The starting design was a 68-residue minibinder whose two helices lay along a helical stretch of the SlyB protein from Flavobacterium.

Target sequence: MKSFLLSLVLCCSCFCFGQTAKDSIKLAKNTQKAQELTAKLVEQRTELAELEAKLIPIQEEAREKIEKAKASSSDNKRAASKLESDLDSRKKARRARNAGDQAADDAKQARKASDRLEDTEKDIKKLKSRIKSNEKKLEKLVQ

Starting binder: GIIIIGIIMKIINKLQKIIEDLQEIIEELRKNNPGSRKEIQIIQKIIVITQKIIVKLLKIIEELLEEQ

Folding the sequences together gives this model.
Amino acid sequence: MKSFLLSLVLCCSCFCFGQTAKDSIKLAKNTQKAQELTAKLVEQRTELAELEAKLIPIQEEAREKIEKAKASSSDNKRAASKLESDLDSRKKARRARNAGDQAADDAKQARKASDRLEDTEKDIKKLKSRIKSNEKKLEKLVQ
Amino acid sequence: GIIIIGIIMKIINKLQKIIEDLQEIIEELRKNNPGSRKEIQIIQKIIVITQKIIVKLLKIIEELLEEQ
């Protein structure tokens, strides 16, 4: 009777200790994962701040290049109108060709600047989504 | 001849009108629809191609005038 009761107390103690050790291992694993996720979030928020700081000059460049392309297209139209009023003028044909070349280059540069803006906005959107997902994961771990 | 150059100039004028209309659409999209970046990209590609065609036509006019 006494020996059986002592064995039961020892078995209950071992079982309770095993559950406490399992809980401690789970807590240590979750703490390590939370630390890793926090470091990742710091990295991601630093990258986001850099992209958002770059967005302002990229937007401004795109606006400037679009305006320049509009102005050179207007110059090309004017040069072509002068050629149209004097169709056998080599001088006016050369001036129209030069204005056309400038308008084509400016249109290309406006497109390149707009592509950079689009790419930067896509990168920001993707990064914000990843940050939001990781913040939710961290919230669950810390509960 | 000058008749051929006149025909080419009519084509150039139509292409320049298309570019003006496309640039106006870009301006409207930028003001009214901030999320229309992809549409603006497509229109700018069309403008680039159309400007290249105008330059090629102007080069043909220069070459025709050099033969005089």

The binder's first helix followed the target from Ile66 to the loop around Leu87, while its second mainly covered target Arg90 to Glu121. All structures and binding effects here are computed estimates that experiments would have to confirm. Each design added mutations to the best binder so far, and these were carried forward only where stated.

The first design changed Met9 to Ile and Arg30 to Gln. The methionine had rested on target Ala80, Leu83 and Glu84, the arginine on target Ile66. With these mutations introduced, predicted affinity held steady. Ile9 lost target Ala80, and Gln30 only grazed target Arg63 and Ile66, suggesting that neither long side chain was essential.

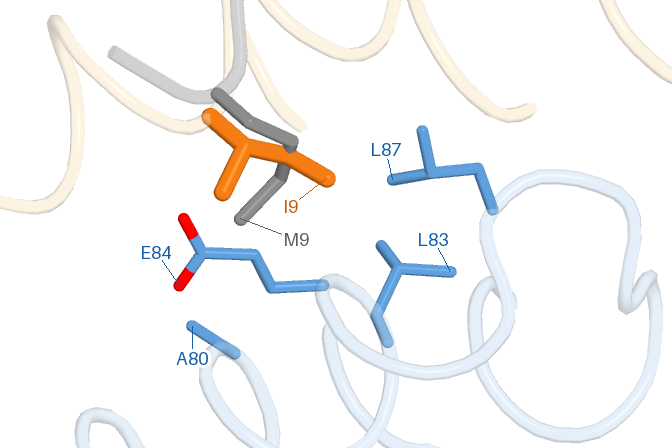
Met9 to Ile near target Ala80, Leu83 and Glu84, with the old side chain gray, the new one orange and target residues blue. The close-ups each come from a single predicted structure, whose polar contacts are dashed; only those that persist from model to model count as bonds in the text.

Lys59 to Asp came with Glu66 to Tyr. The lysine had lain against the like-charged target Arg97, and the glutamate had brushed target Arg90. With both in place, modelled binding was weaker than for the start. The binder adopted a different pose, with Asp59 forming a salt bridge to target Lys70 and Tyr66 finding no lasting partner. The altered charges may have favored another register.

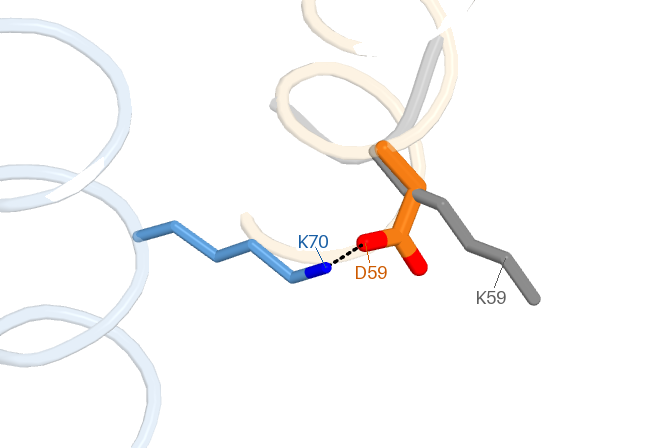
Lys59 to Asp beside target Lys70, with the old binder laid onto the new pose.

Next came Leu58 to Val and Glu62 to Asn. The leucine had covered target Ala96 and Arg97, while the glutamate had touched target Ala93 and paired with Arg97. The predicted call was sharply reduced binding. No reliable pose emerged, so contacts could not explain it, though losing nonpolar bulk and a salt bridge together was a plausible cause.

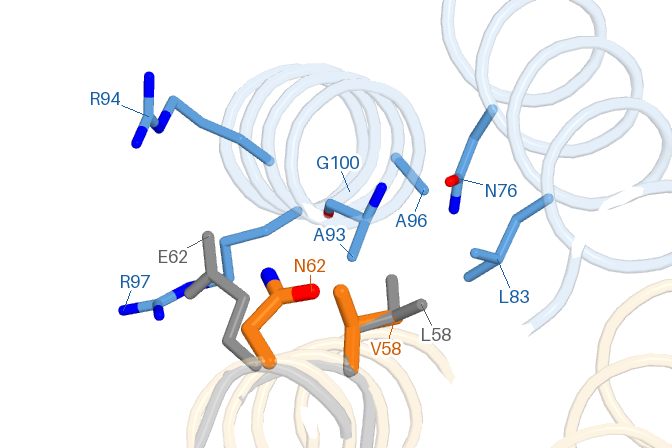
Leu58 to Val and Glu62 to Asn, laid onto the earlier pose near target Ala93, Ala96 and Arg97.

Arg37 to Gln and Gln41 to Thr altered the start of the second helix. The arginine had touched target Leu117 and paired with Glu121; the glutamine had hydrogen-bonded to target Asp115 and met Glu118. For this variant, binding was expected to increase greatly, and both mutations were kept. Both new residues hydrogen-bonded to the backbone of target Ser114. Gln37 also lay against target Leu117, Glu118 and Glu121, and Thr41 bonded to Glu118. Shorter polar side chains perhaps let this end seat more snugly.

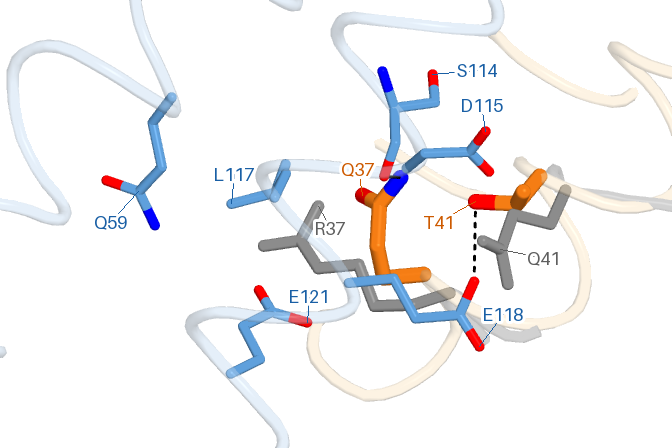
Arg37 to Gln and Gln41 to Thr among target Ser114, Asp115, Leu117, Glu118 and Glu121.

Glu20 to Pro and Gln23 to Met replaced a salt-bridge partner of target Lys77 and a neighbor of target Lys70. With these introduced, predicted affinity fell steeply. Met23 reached target Ala69 and Lys70, but Pro20 made no stable contact, and binder Ile26, Glu27 and Arg30 lost interactions too. Proline lacks the backbone hydrogen that a helix needs, so it may have distorted the helix as well as removing a charge pair.

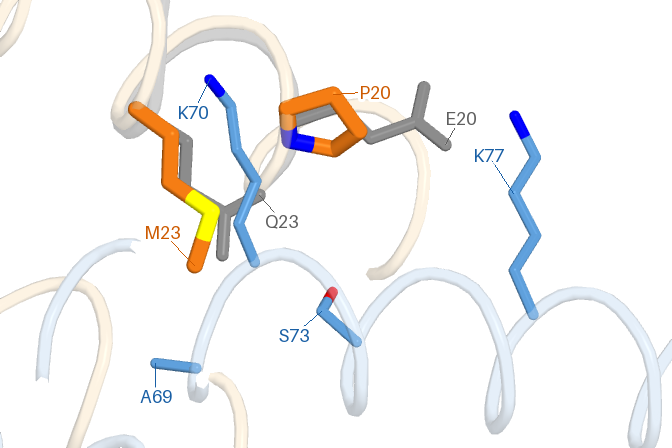
Glu20 to Pro and Gln23 to Met near target Ala69, Lys70 and Lys77.

Glu27 to Arg was paired with Leu58 to Glu. The glutamate had formed a salt bridge with target Lys70 near Glu67, and the leucine had covered target Ala96 and Arg97. With the pair in place, computed binding was far weaker than for the best design so far. The binder could not be placed reliably. Repulsion from target Lys70 and burial of a charge at binder position 58 were both possible causes.

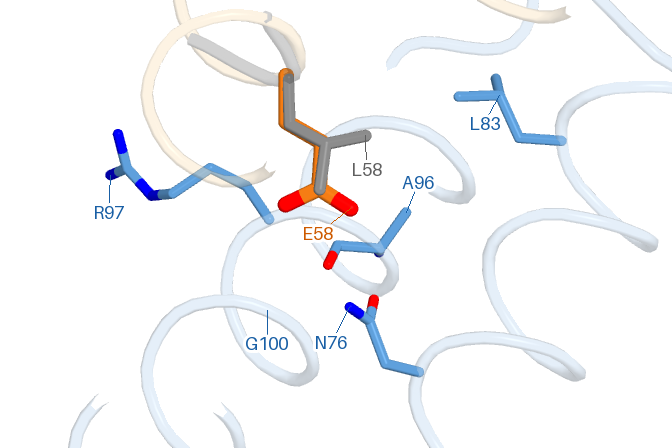
Leu58 to Glu, laid onto the earlier pose near target Leu83, Ala96 and Arg97.

Another design combined Gln16 to Leu with Gln44 to Leu. The first glutamine had met target Lys77, the second target Ala110 and Arg111. The prediction was enhanced binding, and both mutations were carried forward. Leu16 settled against target Asn76, while Leu44 kept the old partners and added target Ile66. Binder Gln37 and Thr41 now bonded to the side chain of target Ser114. Leucine probably suited the nonpolar patch at target Ile66 and Ala110, although neither mutation was tested alone.

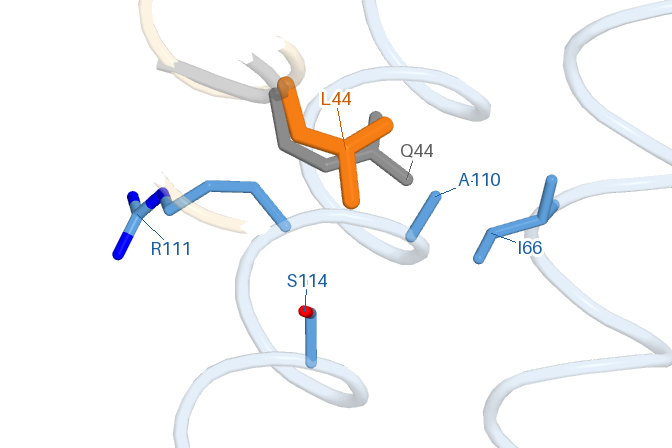
Gln44 to Leu among target Ile66, Ala110 and Arg111.

Ile5 to Glu and Gln37 to Glu added two acids. The isoleucine had touched target Leu87; the glutamine had bonded to target Ser114 beside Leu117, Glu118 and Glu121. Binding of this variant was expected to stay level with the best design so far. Glu5 scarcely reached target Leu87, and Glu37 lost the hydrogen bonds and sat near the like-charged target Glu121. The contacts did not explain this tolerance.

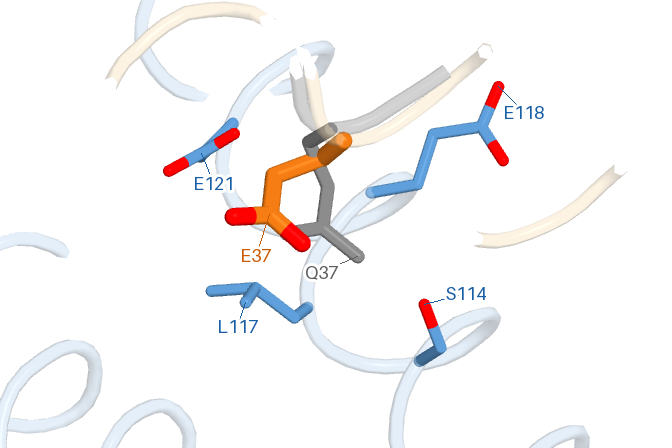
Gln37 to Glu near target Ser114, Leu117, Glu118 and Glu121.

Leu58 to Trp and Leu65 to Gln replaced leucines lying on target Ala96 and Arg97, and on target Asp88 and Arg90, respectively. With these introduced, predicted affinity was essentially unchanged. Trp58 added a hydrogen bond to target Asn76 and contact with Ala80 and Leu83, and Gln65 bonded to the backbone of the target loop. Binder Met9, Ile61 and Glu62 gave up contacts, however, which may have offset the gains.

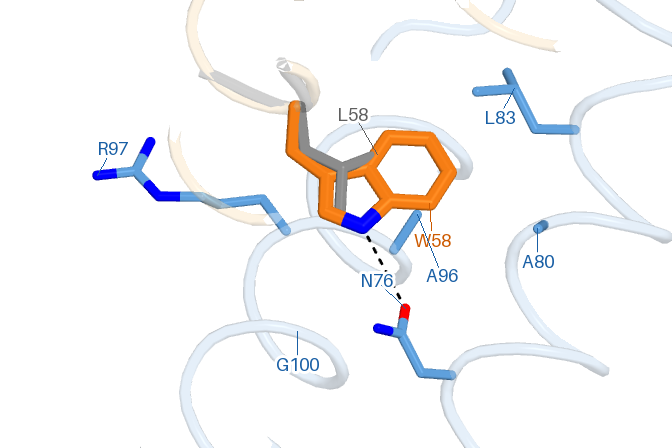
Leu58 to Trp among target Asn76, Ala80, Leu83, Ala96 and Arg97.

Arg30 to His accompanied Leu44 to Ala. The arginine had touched target Arg63 and Ile66, and the leucine had spanned target Ile66, Ala110 and Arg111. With both in place, modelled binding was weaker than for the best design so far. His30 retained only target Ile66, and Ala44 only target Arg111. Alanine was probably too short to cover the nonpolar patch, though histidine may have contributed.

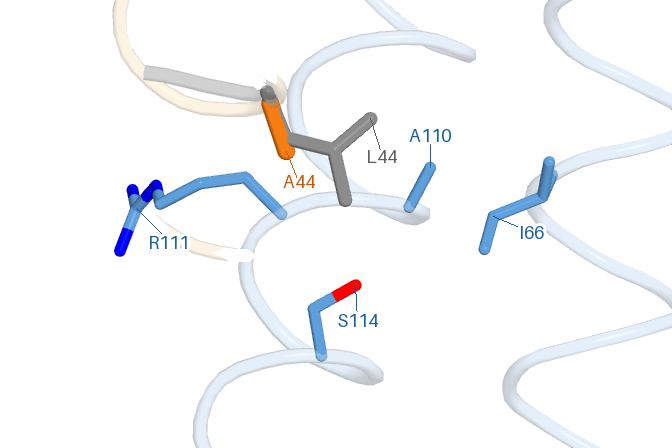
Leu44 to Ala near target Ile66, Ala110 and Arg111.

Then came Met9 to Phe and Glu20 to Lys. The methionine had nestled among target Ala80, Leu83, Glu84 and Leu87, and the glutamate had paired with target Lys77. The predicted call was greatly reduced binding. There was no dependable pose to inspect, but a rigid ring might have crowded the site, and lysine would have put a positive charge opposite target Lys77.

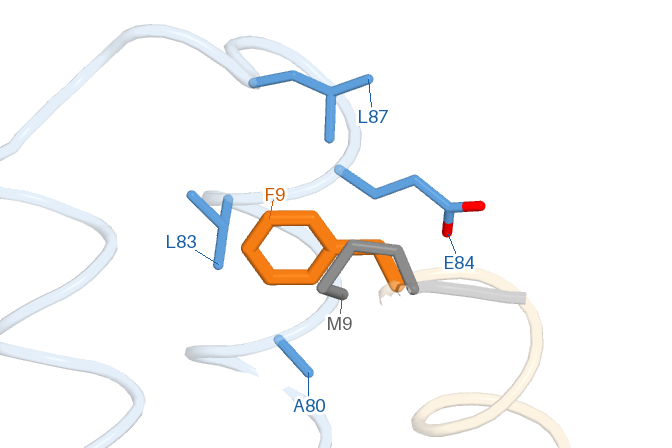
Met9 to Phe, laid onto the earlier pose near target Ala80, Leu83, Glu84 and Leu87.

Val48 to Lys and Gln51 to Leu changed the middle of the second helix. The valine had met target Ala107 and Arg111; the glutamine had lain over target Ala103 and Ala104 and bonded to the Gly100 backbone. For this variant, binding was expected to decrease greatly. Lys48 sat against target Lys108 and near Arg111, while Leu51 kept the alanine contacts without the hydrogen bond. Charge repulsion and the lost bond could both have mattered.

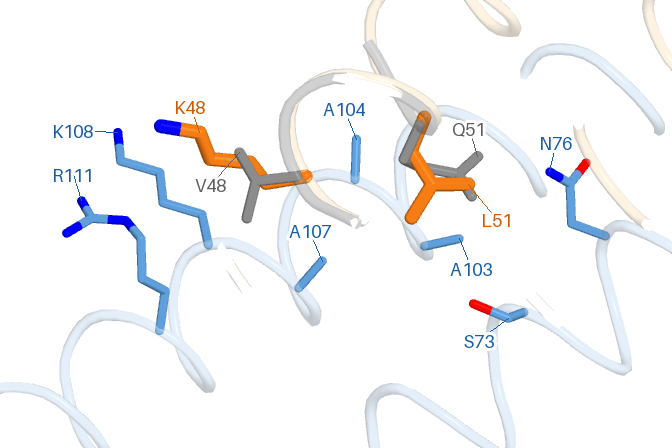
Val48 to Lys and Gln51 to Leu near target Ala103, Ala104, Lys108 and Arg111.

Asn13 to Asp was combined with Arg30 to Gln. The asparagine had hydrogen-bonded to target Glu84, and the arginine had touched target Arg63 and Ile66. With these introduced, predicted affinity fell sharply. Asp13 faced target Glu84 with a like charge, and Gln30 only skimmed target Ile66. Since Gln30 had been tolerated in an earlier pairing, exchanging a hydrogen-bond donor for an acid was the likelier cause.

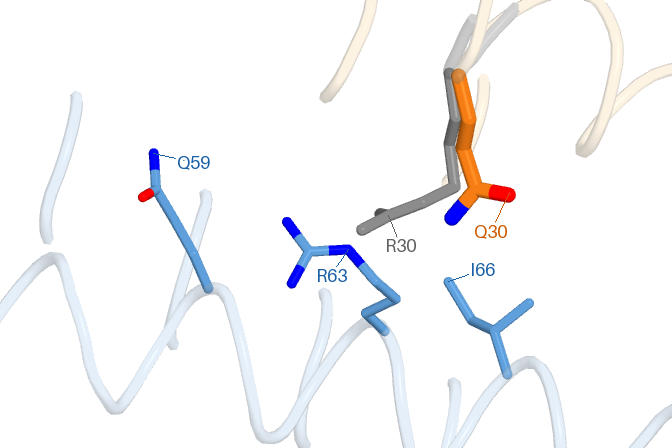
Arg30 to Gln near target Arg63 and Ile66.

Lys59 to Glu and Ile61 to Met replaced residues resting on target Arg97 and Leu83, respectively. With both in place, computed binding was far weaker than for the best design so far. Both contacts survived, and Glu59 even formed a salt bridge with target Arg97, while distant binder Ile2 lost target Leu87 and Asp88. The local contacts did not account for so large a drop.

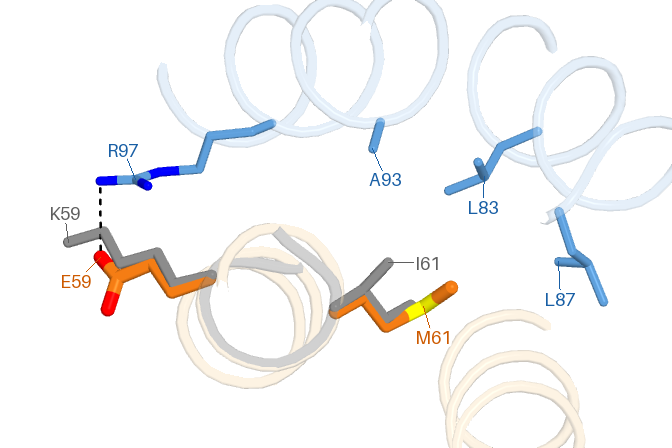
Lys59 to Glu and Ile61 to Met near target Leu83 and Arg97.

Met9 to Ile returned alongside Ile26 to Val. The methionine had touched target Ala80, Leu83, Glu84 and Leu87, and the isoleucine had just reached target Ile66. The prediction was no real change in binding. Ile9 kept all but target Ala80, and Val26 rested on target Ile66. These conservative exchanges apparently preserved enough nonpolar contact.

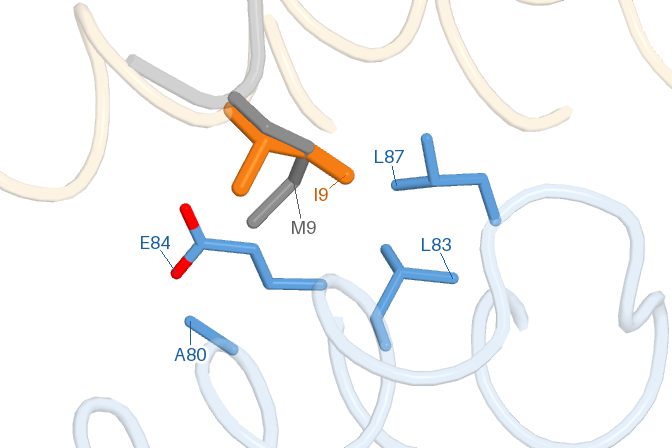
Met9 to Ile among target Ala80, Leu83, Glu84 and Leu87.

Gln51 to Arg came with Ile53 to Thr. The glutamine had bonded to target Gly100 and covered Ala103 and Ala104, whereas the isoleucine had no regular target partner. Binding of this variant was expected to decrease greatly. No trustworthy pose was found. Arginine may have been too large for this close approach, or threonine may have destabilized the binder's own fold.

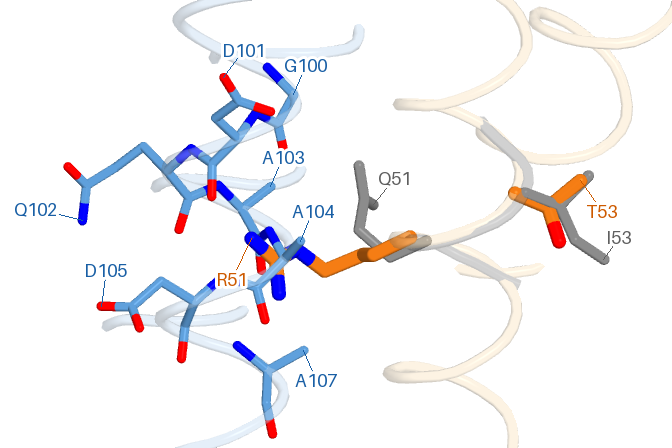
Gln51 to Arg and Ile53 to Thr, laid onto the earlier pose near target Gly100, Ala103 and Ala104.

Ile2 to Arg was paired with Leu58 to Tyr. The isoleucine had lain on target Leu87 and Asp88, the leucine on target Ala96 and Arg97. With these introduced, predicted affinity rose, and both were kept. Arg2 only brushed the target loop, while Tyr58 retained the leucine's contacts, added target Gly100 and hydrogen-bonded to target Asn76. Tyrosine may have made that bond without displacing its neighbors as tryptophan seemed to, though a contribution from Arg2 could not be excluded.

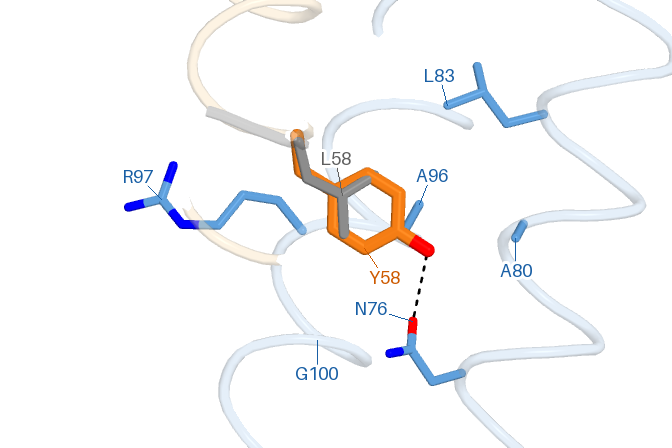
Leu58 to Tyr among target Asn76, Ala96, Arg97 and Gly100.

Leu44 to Phe was joined by Lys59 to Glu. The leucine had spanned target Ile66, Ala110 and Arg111, and the lysine had lain against target Arg97. With both in place, modelled binding was weaker than for the best design so far. Phe44 kept the same partners and Glu59 paired with target Arg97, but binder Gln23 and Arg30 lost target Lys70 and Arg63, respectively. The ring may have nudged the first helix away, or the acid may again have been unfavorable.

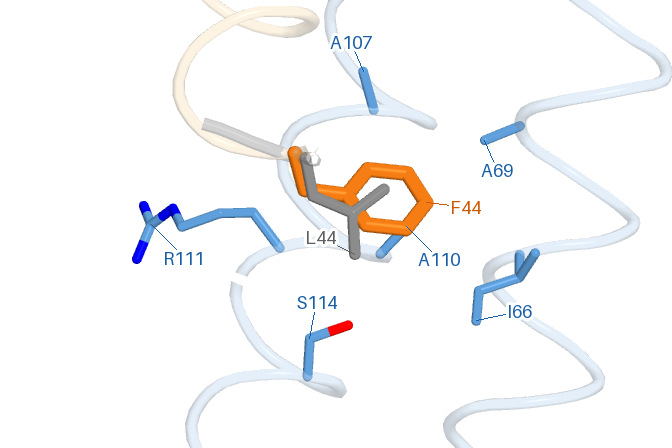
Leu44 to Phe among target Ile66, Ala110 and Arg111.

The best design overall carried Ile2 to Arg, Gln16 to Leu, Arg37 to Gln, Gln41 to Thr, Gln44 to Leu and Leu58 to Tyr. It was predicted to bind far better than the start, with a confidently modelled interface.

Final binder: GRIIIGIIMKIINKLLKIIEDLQEIIEELRKNNPGSQKEITIILKIIVITQKIIVKLYKIIEELLEEQ

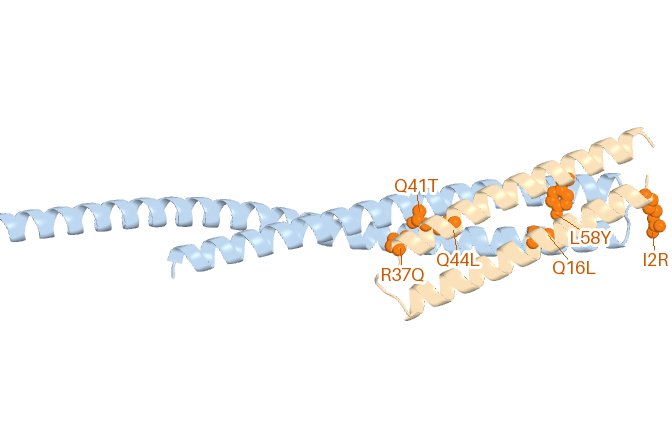
The final complex, with the target pale blue, the binder pale orange and side chains that differ from the start as orange spheres.

The predictions favored a binder that covered the target's small and nonpolar residues and hydrogen-bonded beside them. On the second helix, this meant neutral polar side chains at 37 and 41 near target Ser114 and Glu118, leucine at 44 between target Ile66 and Ala110, valine at 48 over target Ala107, glutamine at 51 over target Ala103 and Ala104, and tyrosine at 58 reaching target Asn76. Binder Glu62 supplied salt bridges to target Arg94 and Arg97. On the first helix, they favored methionine or isoleucine at 9, asparagine at 13 for target Glu84, leucine at 16, and glutamate at 20 for target Lys77.

Because mutations came in pairs, what to avoid remained an inference. The predictions disfavored proline within a helix, like charges facing target Lys77, Glu84 or Arg111, smaller side chains at binder positions 44 and 58, an acid at 58, and extra bulk at 9, 44 or 51. Every design with an acid at binder position 59 also had weaker predicted binding, even though each gained a salt bridge.